The target is RhaS, an HTH-type transcriptional activator from Gammaproteobacteria.

Target sequence: MSRRTFTRHFHKATGMTVVEWLVSERLRRGRELLETTSLSVETIAEKIGFHTATSFRQHFRHRHQVSPRDWRKTFGETA

Starting nanobody, numbered sequentially along the chain: QVQLVETGGGLVQAGGSLRLSCAASGRTSSNLIMAWFRQAPGTEREFVALISPKGRAHYADSVKGRFVISRDNDKNMAYLQMNSLKSEDTAIYYCGAVDKADLDGFVTTEGFAYWGQGTQVTVSS

In silico complex, binder last:
Amino acid sequence: MSRRTFTRHFHKATGMTVVEWLVSERLRRGRELLETTSLSVETIAEKIGFHTATSFRQHFRHRHQVSPRDWRKTFGETA
Amino acid sequence: QVQLVETGGGLVQAGGSLRLSCAASGRTSSNLIMAWFRQAPGTEREFVALISPKGRAHYADSVKGRFVISRDNDKNMAYLQMNSLKSEDTAIYYCGAVDKADLDGFVTTEGFAYWGQGTQVTVSS
Repeated sequence: MSRRTFTRHFHKATGMTVVEWLVSERLRRGRELLETTSLSVETIAEKIGFHTATSFRQHFRHRHQVSPRDWRKTFGETA
Repeated sequence: QVQLVETGGGLVQAGGSLRLSCAASGRTSSNLIMAWFRQAPGTEREFVALISPKGRAHYADSVKGRFVISRDNDKNMAYLQMNSLKSEDTAIYYCGAVDKADLDGFVTTEGFAYWGQGTQVTVSS
């Protein structure tokens, strides 16, 4: 199966590109870490595969419409 | 399915206060996020306030310091105490809800699965 054929099939099956799906999964992992740990945003970005915390903050805000810090304040498990 | 019913809307003079209530019924869960949105004529529905299942709140900047959201989990209720009301606060206020497991973003209408019919708040000058 060629890369082009796989990519077309993936998009039809999921409604998103492979790259979009990978970013979405990284953000989901980041959200879980924000909620369940006290790790810094910088450490979370590194652990989930973002090159920089700035990039993580930008993608997170685009997807969730709030900052990682605000997400943690609202949904974090730790006081 | 969750059903939401808002009450407490009405007419109030600027500087006054109102308290809105939202009752959730049906297949509710301990993970239900509840929120208030509002819509003035000719505008899109805008975020006002959200409260997490554990009672932590997030507010739009335009209402911060004037509005207080709270909840009573035993009664499946959310409340919006609106103080220091301004004419700009005139709108239909909607209660929204979503299970936290399904939340993808919370300051937009697309993040919420269930909606009430709305209650009118009118602030006269």

Every structure and outcome here comes from a model's prediction, not from an experiment.

Problem: Should the nanobody carrying L50V, L103I and F106W be considered a gain-of-binding variant?

Solution: No, it is predicted to lose binding. In the starting design, our baseline, CDR2's Leu50 grazes the target's Thr74 and Phe75. In CDR3, Leu103 and Phe106 both pack against the target's Trp71 and Phe75. The variant cannot be placed reliably, so although reshaping these hydrophobic side chains may spoil the fit, no single edit can be blamed.

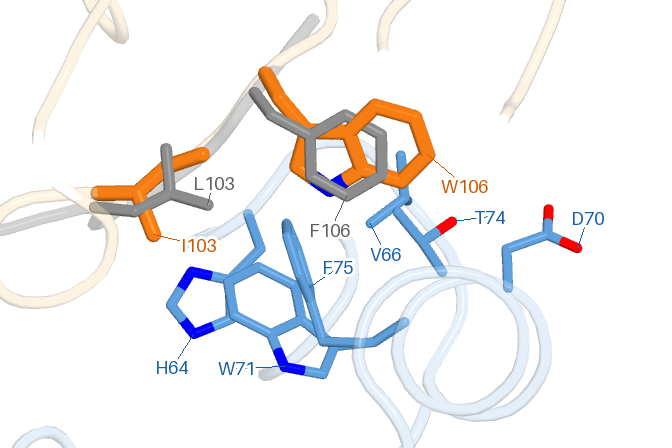
F106W and L103I near the target's Trp71 and Phe75, with old side chains gray, new ones orange and target residues blue. Throughout, dashed lines are the polar contacts of just the one model drawn; the text counts only contacts that most of the models share.

Problem: What is the expected affinity change for L103I, D104H and G105D, all in CDR3?

Solution: None to speak of, so the baseline stays. Ile103 keeps a backbone hydrogen bond to the target's Arg31 and contact with Trp71, but leaves Phi75's ring. His104 trades a salt bridge with the target's Arg63 for a backbone hydrogen bond to His64. Asp105 packs on the target's His64 and Gln65, while the binder's Thr108 loses Gln65. Gains and losses seem to cancel.

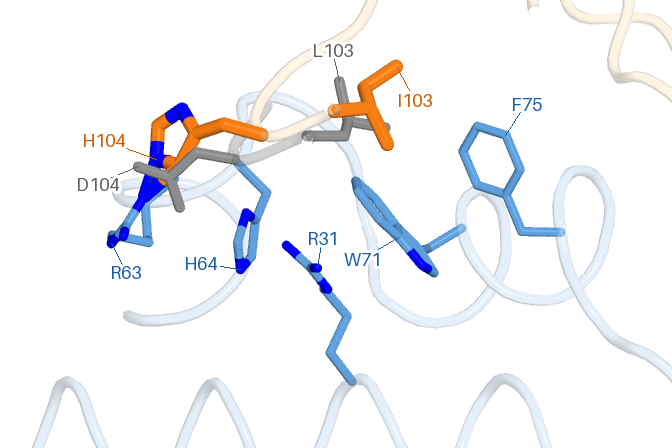
D104H and L103I with the target's Arg31, Arg63, His64 and Trp71.

Problem: What does H58Y, in CDR2, do to the modelled interaction with the target?

Solution: Nothing notable; the interaction holds. His58 rests against the target's Asp70, and the longer tyrosine reaches Val66 as well. The extra contact brings no clear benefit here, and the edit is not kept.

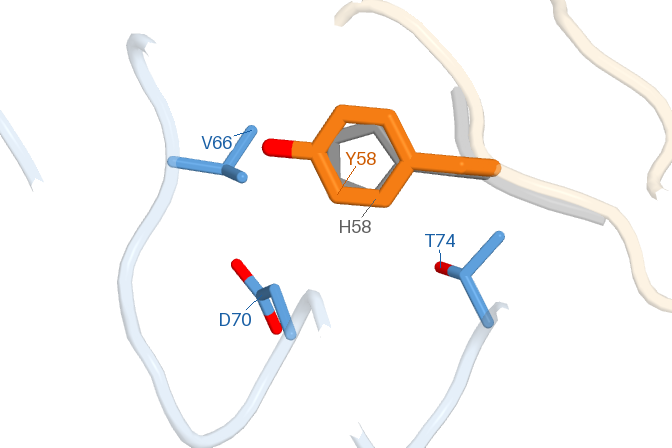
H58Y beside the target's Val66, Asp70 and Thr74.

Problem: What's the predicted effect of R56D on binding?

Solution: Negative, and strongly so. CDR2's Arg56 lies against the target's Thr74 and hydrogen-bonds to the backbone of Gly76, just past the end of a helix. Aspartate is much shorter and oppositely charged, so it probably cannot replace that bond. No trustworthy binding mode emerges.

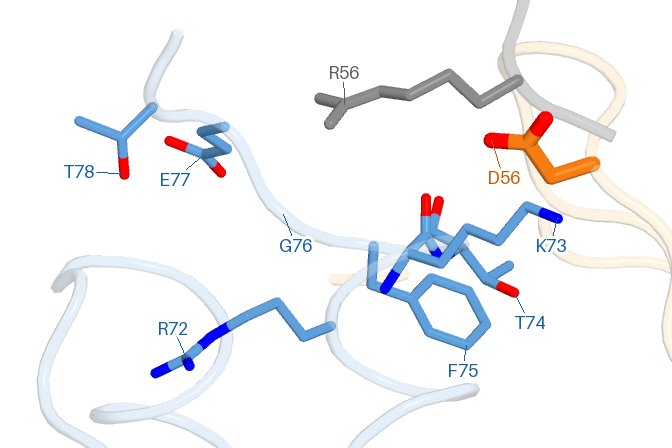
R56D and the target's stretch from Arg72 to Thr78.

Problem: What's the computed binding verdict on L50Y, H58R and D104N?

Solution: Unfavorable: weaker binding. The edits add bulk near the target's Thr74 and Phe75, put a positive charge by its Asp70, and remove the negative charge paired with its Arg63. Arginine beside aspartate sounds attractive, but the variant's position is too uncertain to tell what each edit does.

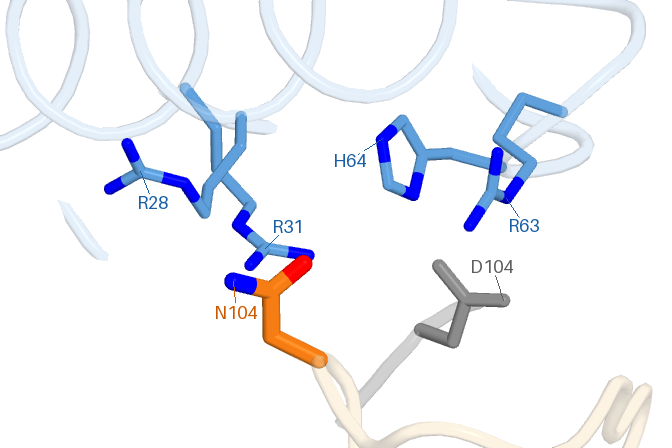
D104N, overlaid on the baseline pose, near the target's Arg31, Arg63 and His64.

Problem: Does T108E count as a gain-of-binding variant?

Solution: No, the model expects it to lose binding. CDR3's Thr108 packs against Gln65 in a target loop. With glutamate there, no dependable complex is found, suggesting that a longer, charged side chain suits this spot poorly.

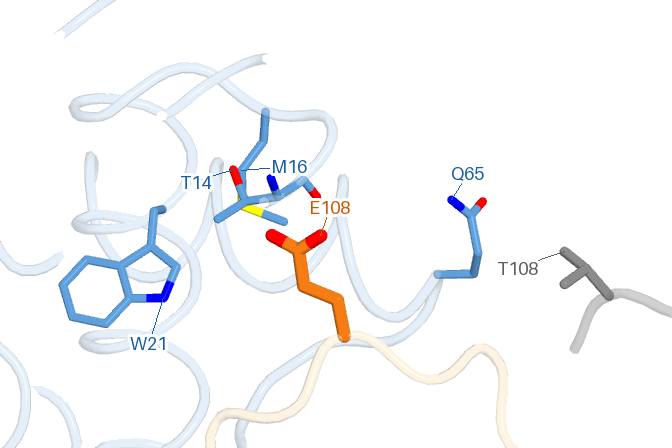
T108E, overlaid on the baseline pose, with the target's Gln65 and Trp21.

Problem: What is the expected affinity change for D104N with F106Y?

Solution: A decrease. Asn104 cannot form aspartate's salt bridge with the target's Arg63, and Tyr106 brings a hydroxyl to where phenylalanine meets the target's Val66, Trp71 and Phe75. Either might be costly, though histidine at 104 gave up the same bridge in a neutral variant. Without a reliable pose, the cause stays open.

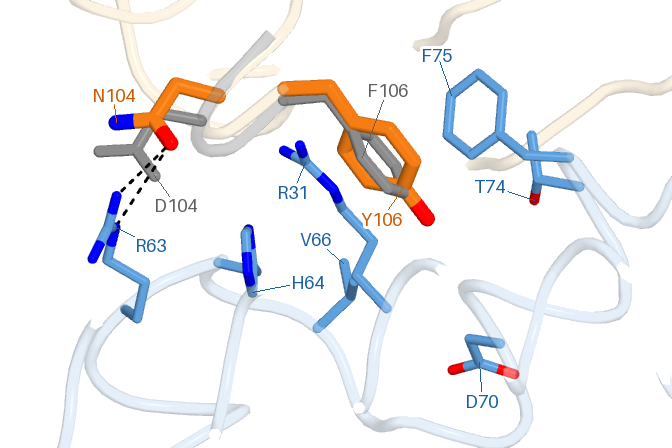
F106Y and D104N with the target's Arg63, His64, Val66 and Phe75.

Problem: What does L50I do to the predicted interaction?

Solution: It loosens the interaction, and the nanobody finds no convincing placement. Leu50 only brushes the target's Thr74 and Phe75, so its contacts hardly explain this. Valine and tyrosine here also appeared in weaker variants, so leucine's particular shape may matter, perhaps by supporting neighboring binder residues.

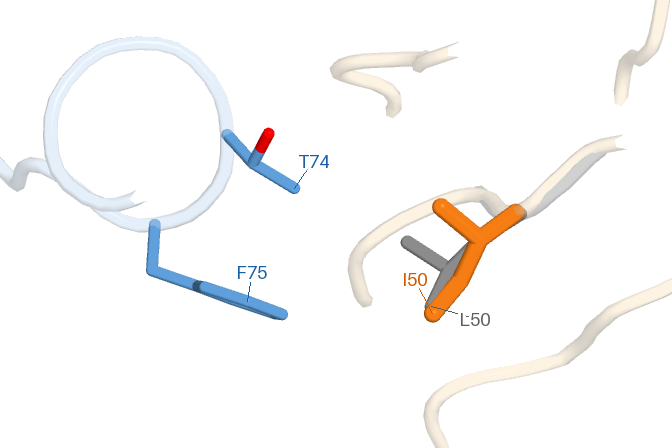
L50I, overlaid on the baseline pose, beside the target's Thr74 and Phe75.

Problem: What's the modelled effect of R56M on binding?

Solution: Negative, by a wide margin, with no settled pose. Methionine retains much of arginine's length but cannot donate a side-chain hydrogen bond to the target's Gly76 backbone. Since aspartate fares as badly, the likely requirement is arginine's positive, hydrogen-bonding tip.

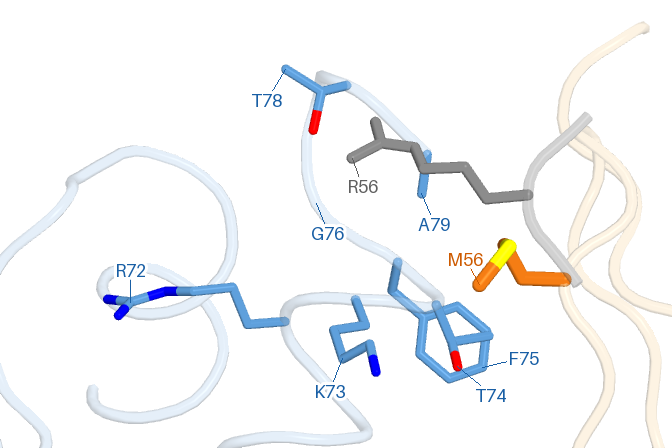
R56M near the target's Thr74, Phe75 and Gly76.

Problem: What's the predicted binding verdict on H58G plus T108L?

Solution: Unfavorable: weaker binding. Glycine removes the ring that rests on the target's Asp70, while leucine puts a larger, nonpolar group by its Gln65. Both are plausible costs, but the complex is too poorly defined to separate them.

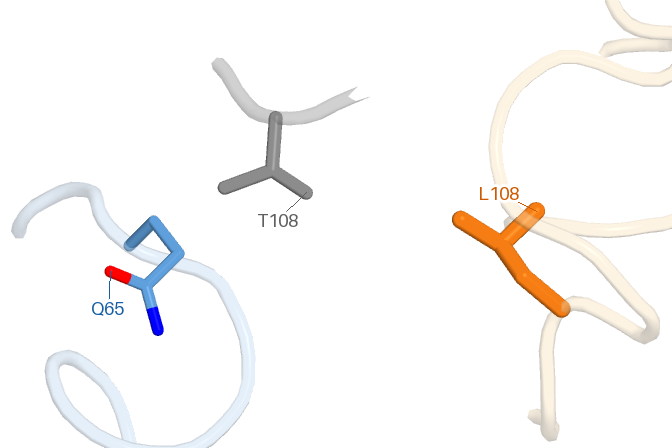
T108L, overlaid on the baseline pose, next to the target's Gln65.

Problem: Should G105S, F106P and T108S together be considered a gain-of-binding variant?

Solution: No, on this baseline they are predicted to lose binding, and no clear pose results. The edits replace a flexible glycine near the target's His64, shrink the side chain on its Val66, Trp71 and Phe75, and trim the one on its Gln65. Serine and proline also restrict the backbone, so CDR3 may struggle to adopt a fitting shape.

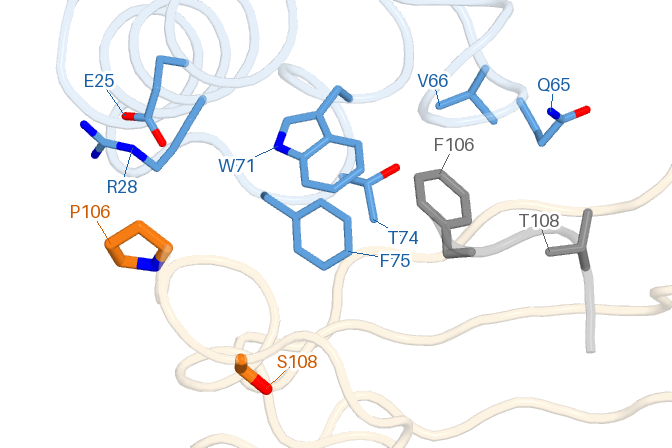
F106P and T108S, overlaid on the baseline pose, with the target's Gln65, Val66, Trp71 and Phe75.

Problem: What is the expected affinity change for I33V with D104E?

Solution: An increase, and this variant becomes the baseline. In CDR1, Val33 packs on the target's Phe75 as isoleucine did. Glu104 keeps the salt bridge to the target's Arg63 and adds a backbone hydrogen bond to His64. The longer acid may let CDR3 settle more comfortably, although the two edits' contributions cannot be separated.

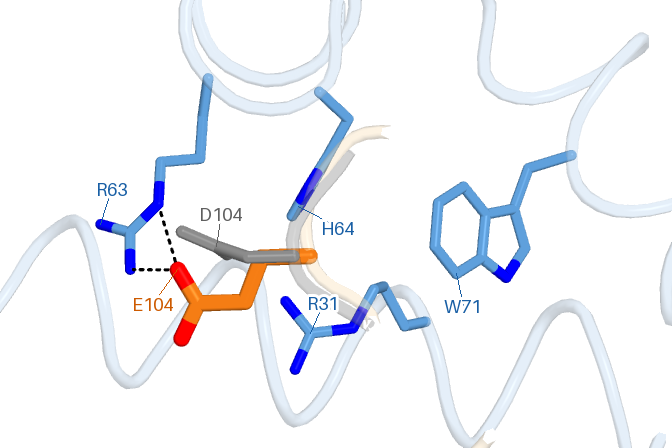
D104E with the target's Arg31, Arg63, His64 and Trp71.

Problem: What do L103F and F106M do to the computed interaction?

Solution: They loosen it. Phe103 touches the target's Trp71 and Phe75 just as leucine does. Met106, however, leaves the hydrophobic patch of Val66, Trp71 and Phe75 and only skims the target's Arg63, His64 and Gln65. The binder's Glu104 also loses its salt bridge. The pair appears to shift CDR3 and leave the patch less well covered.

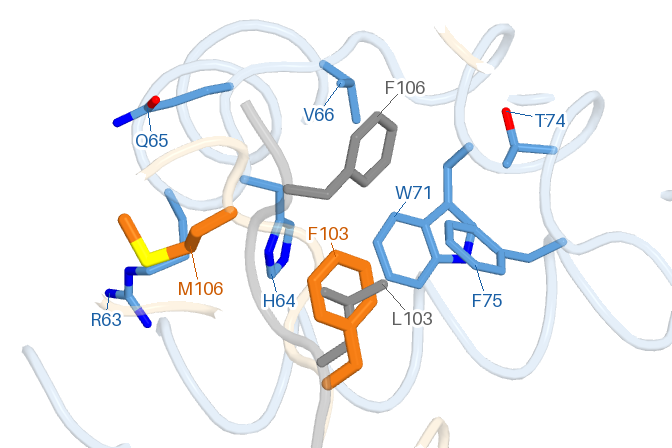
F106M and L103F with the target's Arg63 to Val66, Trp71 and Phe75.

Problem: What's the predicted effect of H58Y on the current baseline?

Solution: Positive, and the edit is carried forward. As before, tyrosine keeps histidine's contact with the target's Asp70 and extends to Val66. This time the binder's Leu50 also packs against the target's Phe75. With Val33 and Glu104 in place, the once neutral edit seems to help seat CDR2 more closely.

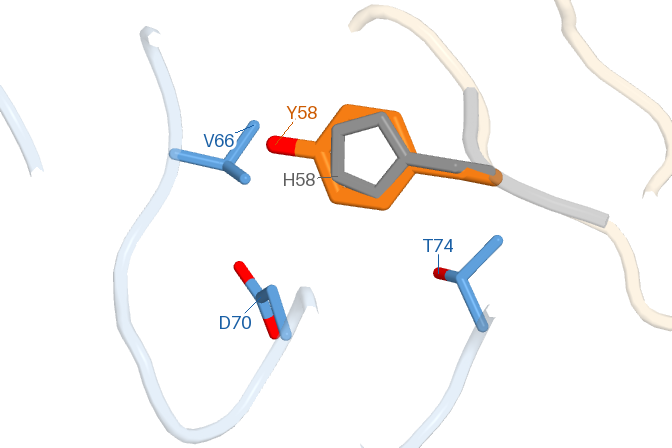
H58Y with the target's Val66, Asp70 and Thr74.

Problem: What's the modelled binding verdict on G105S, F106P and T108S on this baseline?

Solution: Favorable: stronger binding, and all three edits are kept. Pro106 covers the target's Val66, Trp71 and Phe75 as phenylalanine did, Ser108 retains a hydrogen bond to its Gln65, and Ser105 makes only light contact. Backbone hydrogen bonds from binder positions 106 to 108 to Gln65 disappear, as does Leu103's packing on the target's Trp71.

In exchange, the binder's Tyr58 hydrogen-bonds to the target's Asp70, and its Lys100 no longer sits close to the like-charged target Arg31. Those shifts may explain the gain. The same trio weakened the starting design in prediction, so its value depends on the edits already present.

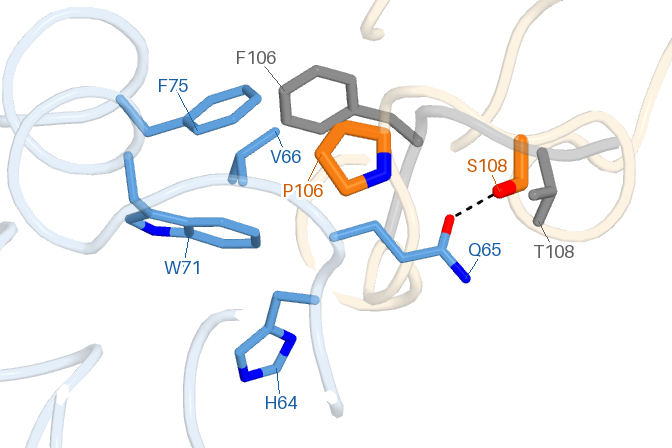
F106P and T108S with the target's Gln65, Val66, Trp71 and Phe75.

Problem: Is S52Y with P106F a gain-of-binding variant?

Solution: No, predicted binding falls sharply, with no credible pose. CDR2's small Ser52 hydrogen-bonds to the target's Thr74 backbone and nestles against Thr74 and Phe75, where tyrosine probably has no room. Phenylalanine at 106 fitted earlier baselines, which points suspicion at S52Y without proving it.

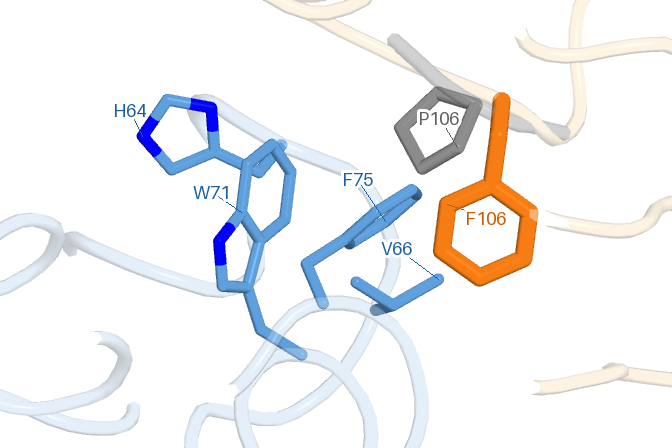
P106F, overlaid on the baseline pose, near the target's Val66, Trp71 and Phe75.

Problem: What is the expected affinity change for R56T with S105W?

Solution: A large decrease, leaving the binding mode unresolved. Threonine is probably too short to reach the target's Gly76 backbone, echoing the other Arg56 replacements. Tryptophan may also crowd the target's Arg63, His64 and Gln65, which serine only grazes.

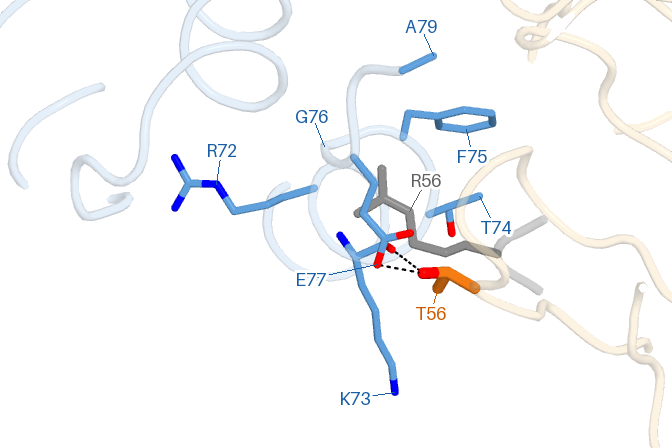
R56T near the target's Thr74, Phe75 and Gly76.

Problem: What does L103T do to the predicted interaction?

Solution: Nothing notable; the interaction holds, and the edit is not kept. Leu103 packs on the target's Phe75, whereas threonine just brushes Trp71 and Phe75, and the binder's Pro106 loses the target's Val66. This baseline apparently depends little on leucine's bulk here.

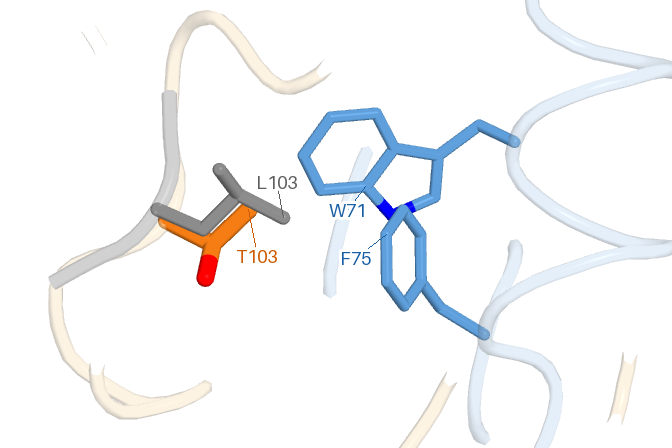
L103T beside the target's Trp71 and Phe75.

The best design overall carries I33V, H58Y, D104E, G105S, F106P and T108S. It is predicted to bind far better than the start, with moderate confidence in the modelled interface.

Final sequence: QVQLVETGGGLVQAGGSLRLSCAASGRTSSNLVMAWFRQAPGTEREFVALISPKGRAYYADSVKGRFVISRDNDKNMAYLQMNSLKSEDTAIYYCGAVDKADLESPVSTEGFAYWGQGTQVTVSS

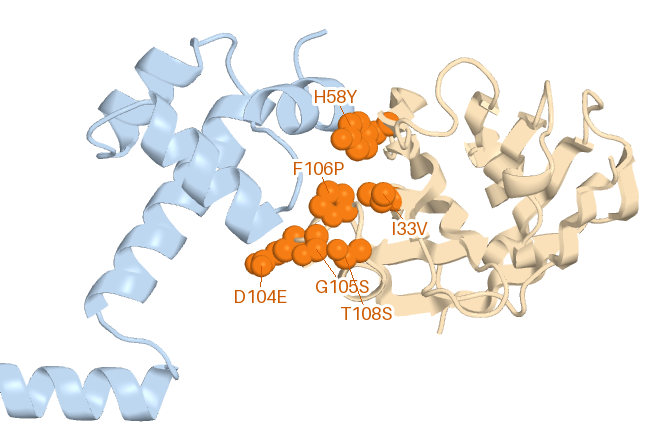
The final complex, with the target pale blue, the binder pale orange and side chains that differ from the start as orange spheres.

The predictions favor a binder that surrounds the target's Phe75 with modest hydrophobic side chains: Val33, Leu50, Leu103 and Pro106, the last also covering the target's Val66 and Trp71. Position 103 is fairly forgiving, while even isoleucine is disfavored at 50. The binder's Lys100 both touches Phe75 and forms a salt bridge with the target's Glu35.

Around that core, they favor Arg56 and a small Ser52 to hydrogen-bond the target's backbone at Gly76 and Thr74, and Tyr58 to span its Val66 and Asp70. Glu104 makes a backbone hydrogen bond to the target's His64, though its Arg63 salt bridge is absent from the final model. Val107 and a small, hydroxyl-bearing residue at 108 meet the target's Gln65.

Above all, the predictions argue against replacing Arg56. They also disfavor glutamate at 108 and, less certainly, bulky rings at 52 or 105. Their preference for Tyr58 and the Ser105, Pro106 and Ser108 trio appears only once Val33 and Glu104 are present, with the trio tested alongside Tyr58 as well, so these edits are best judged in combination.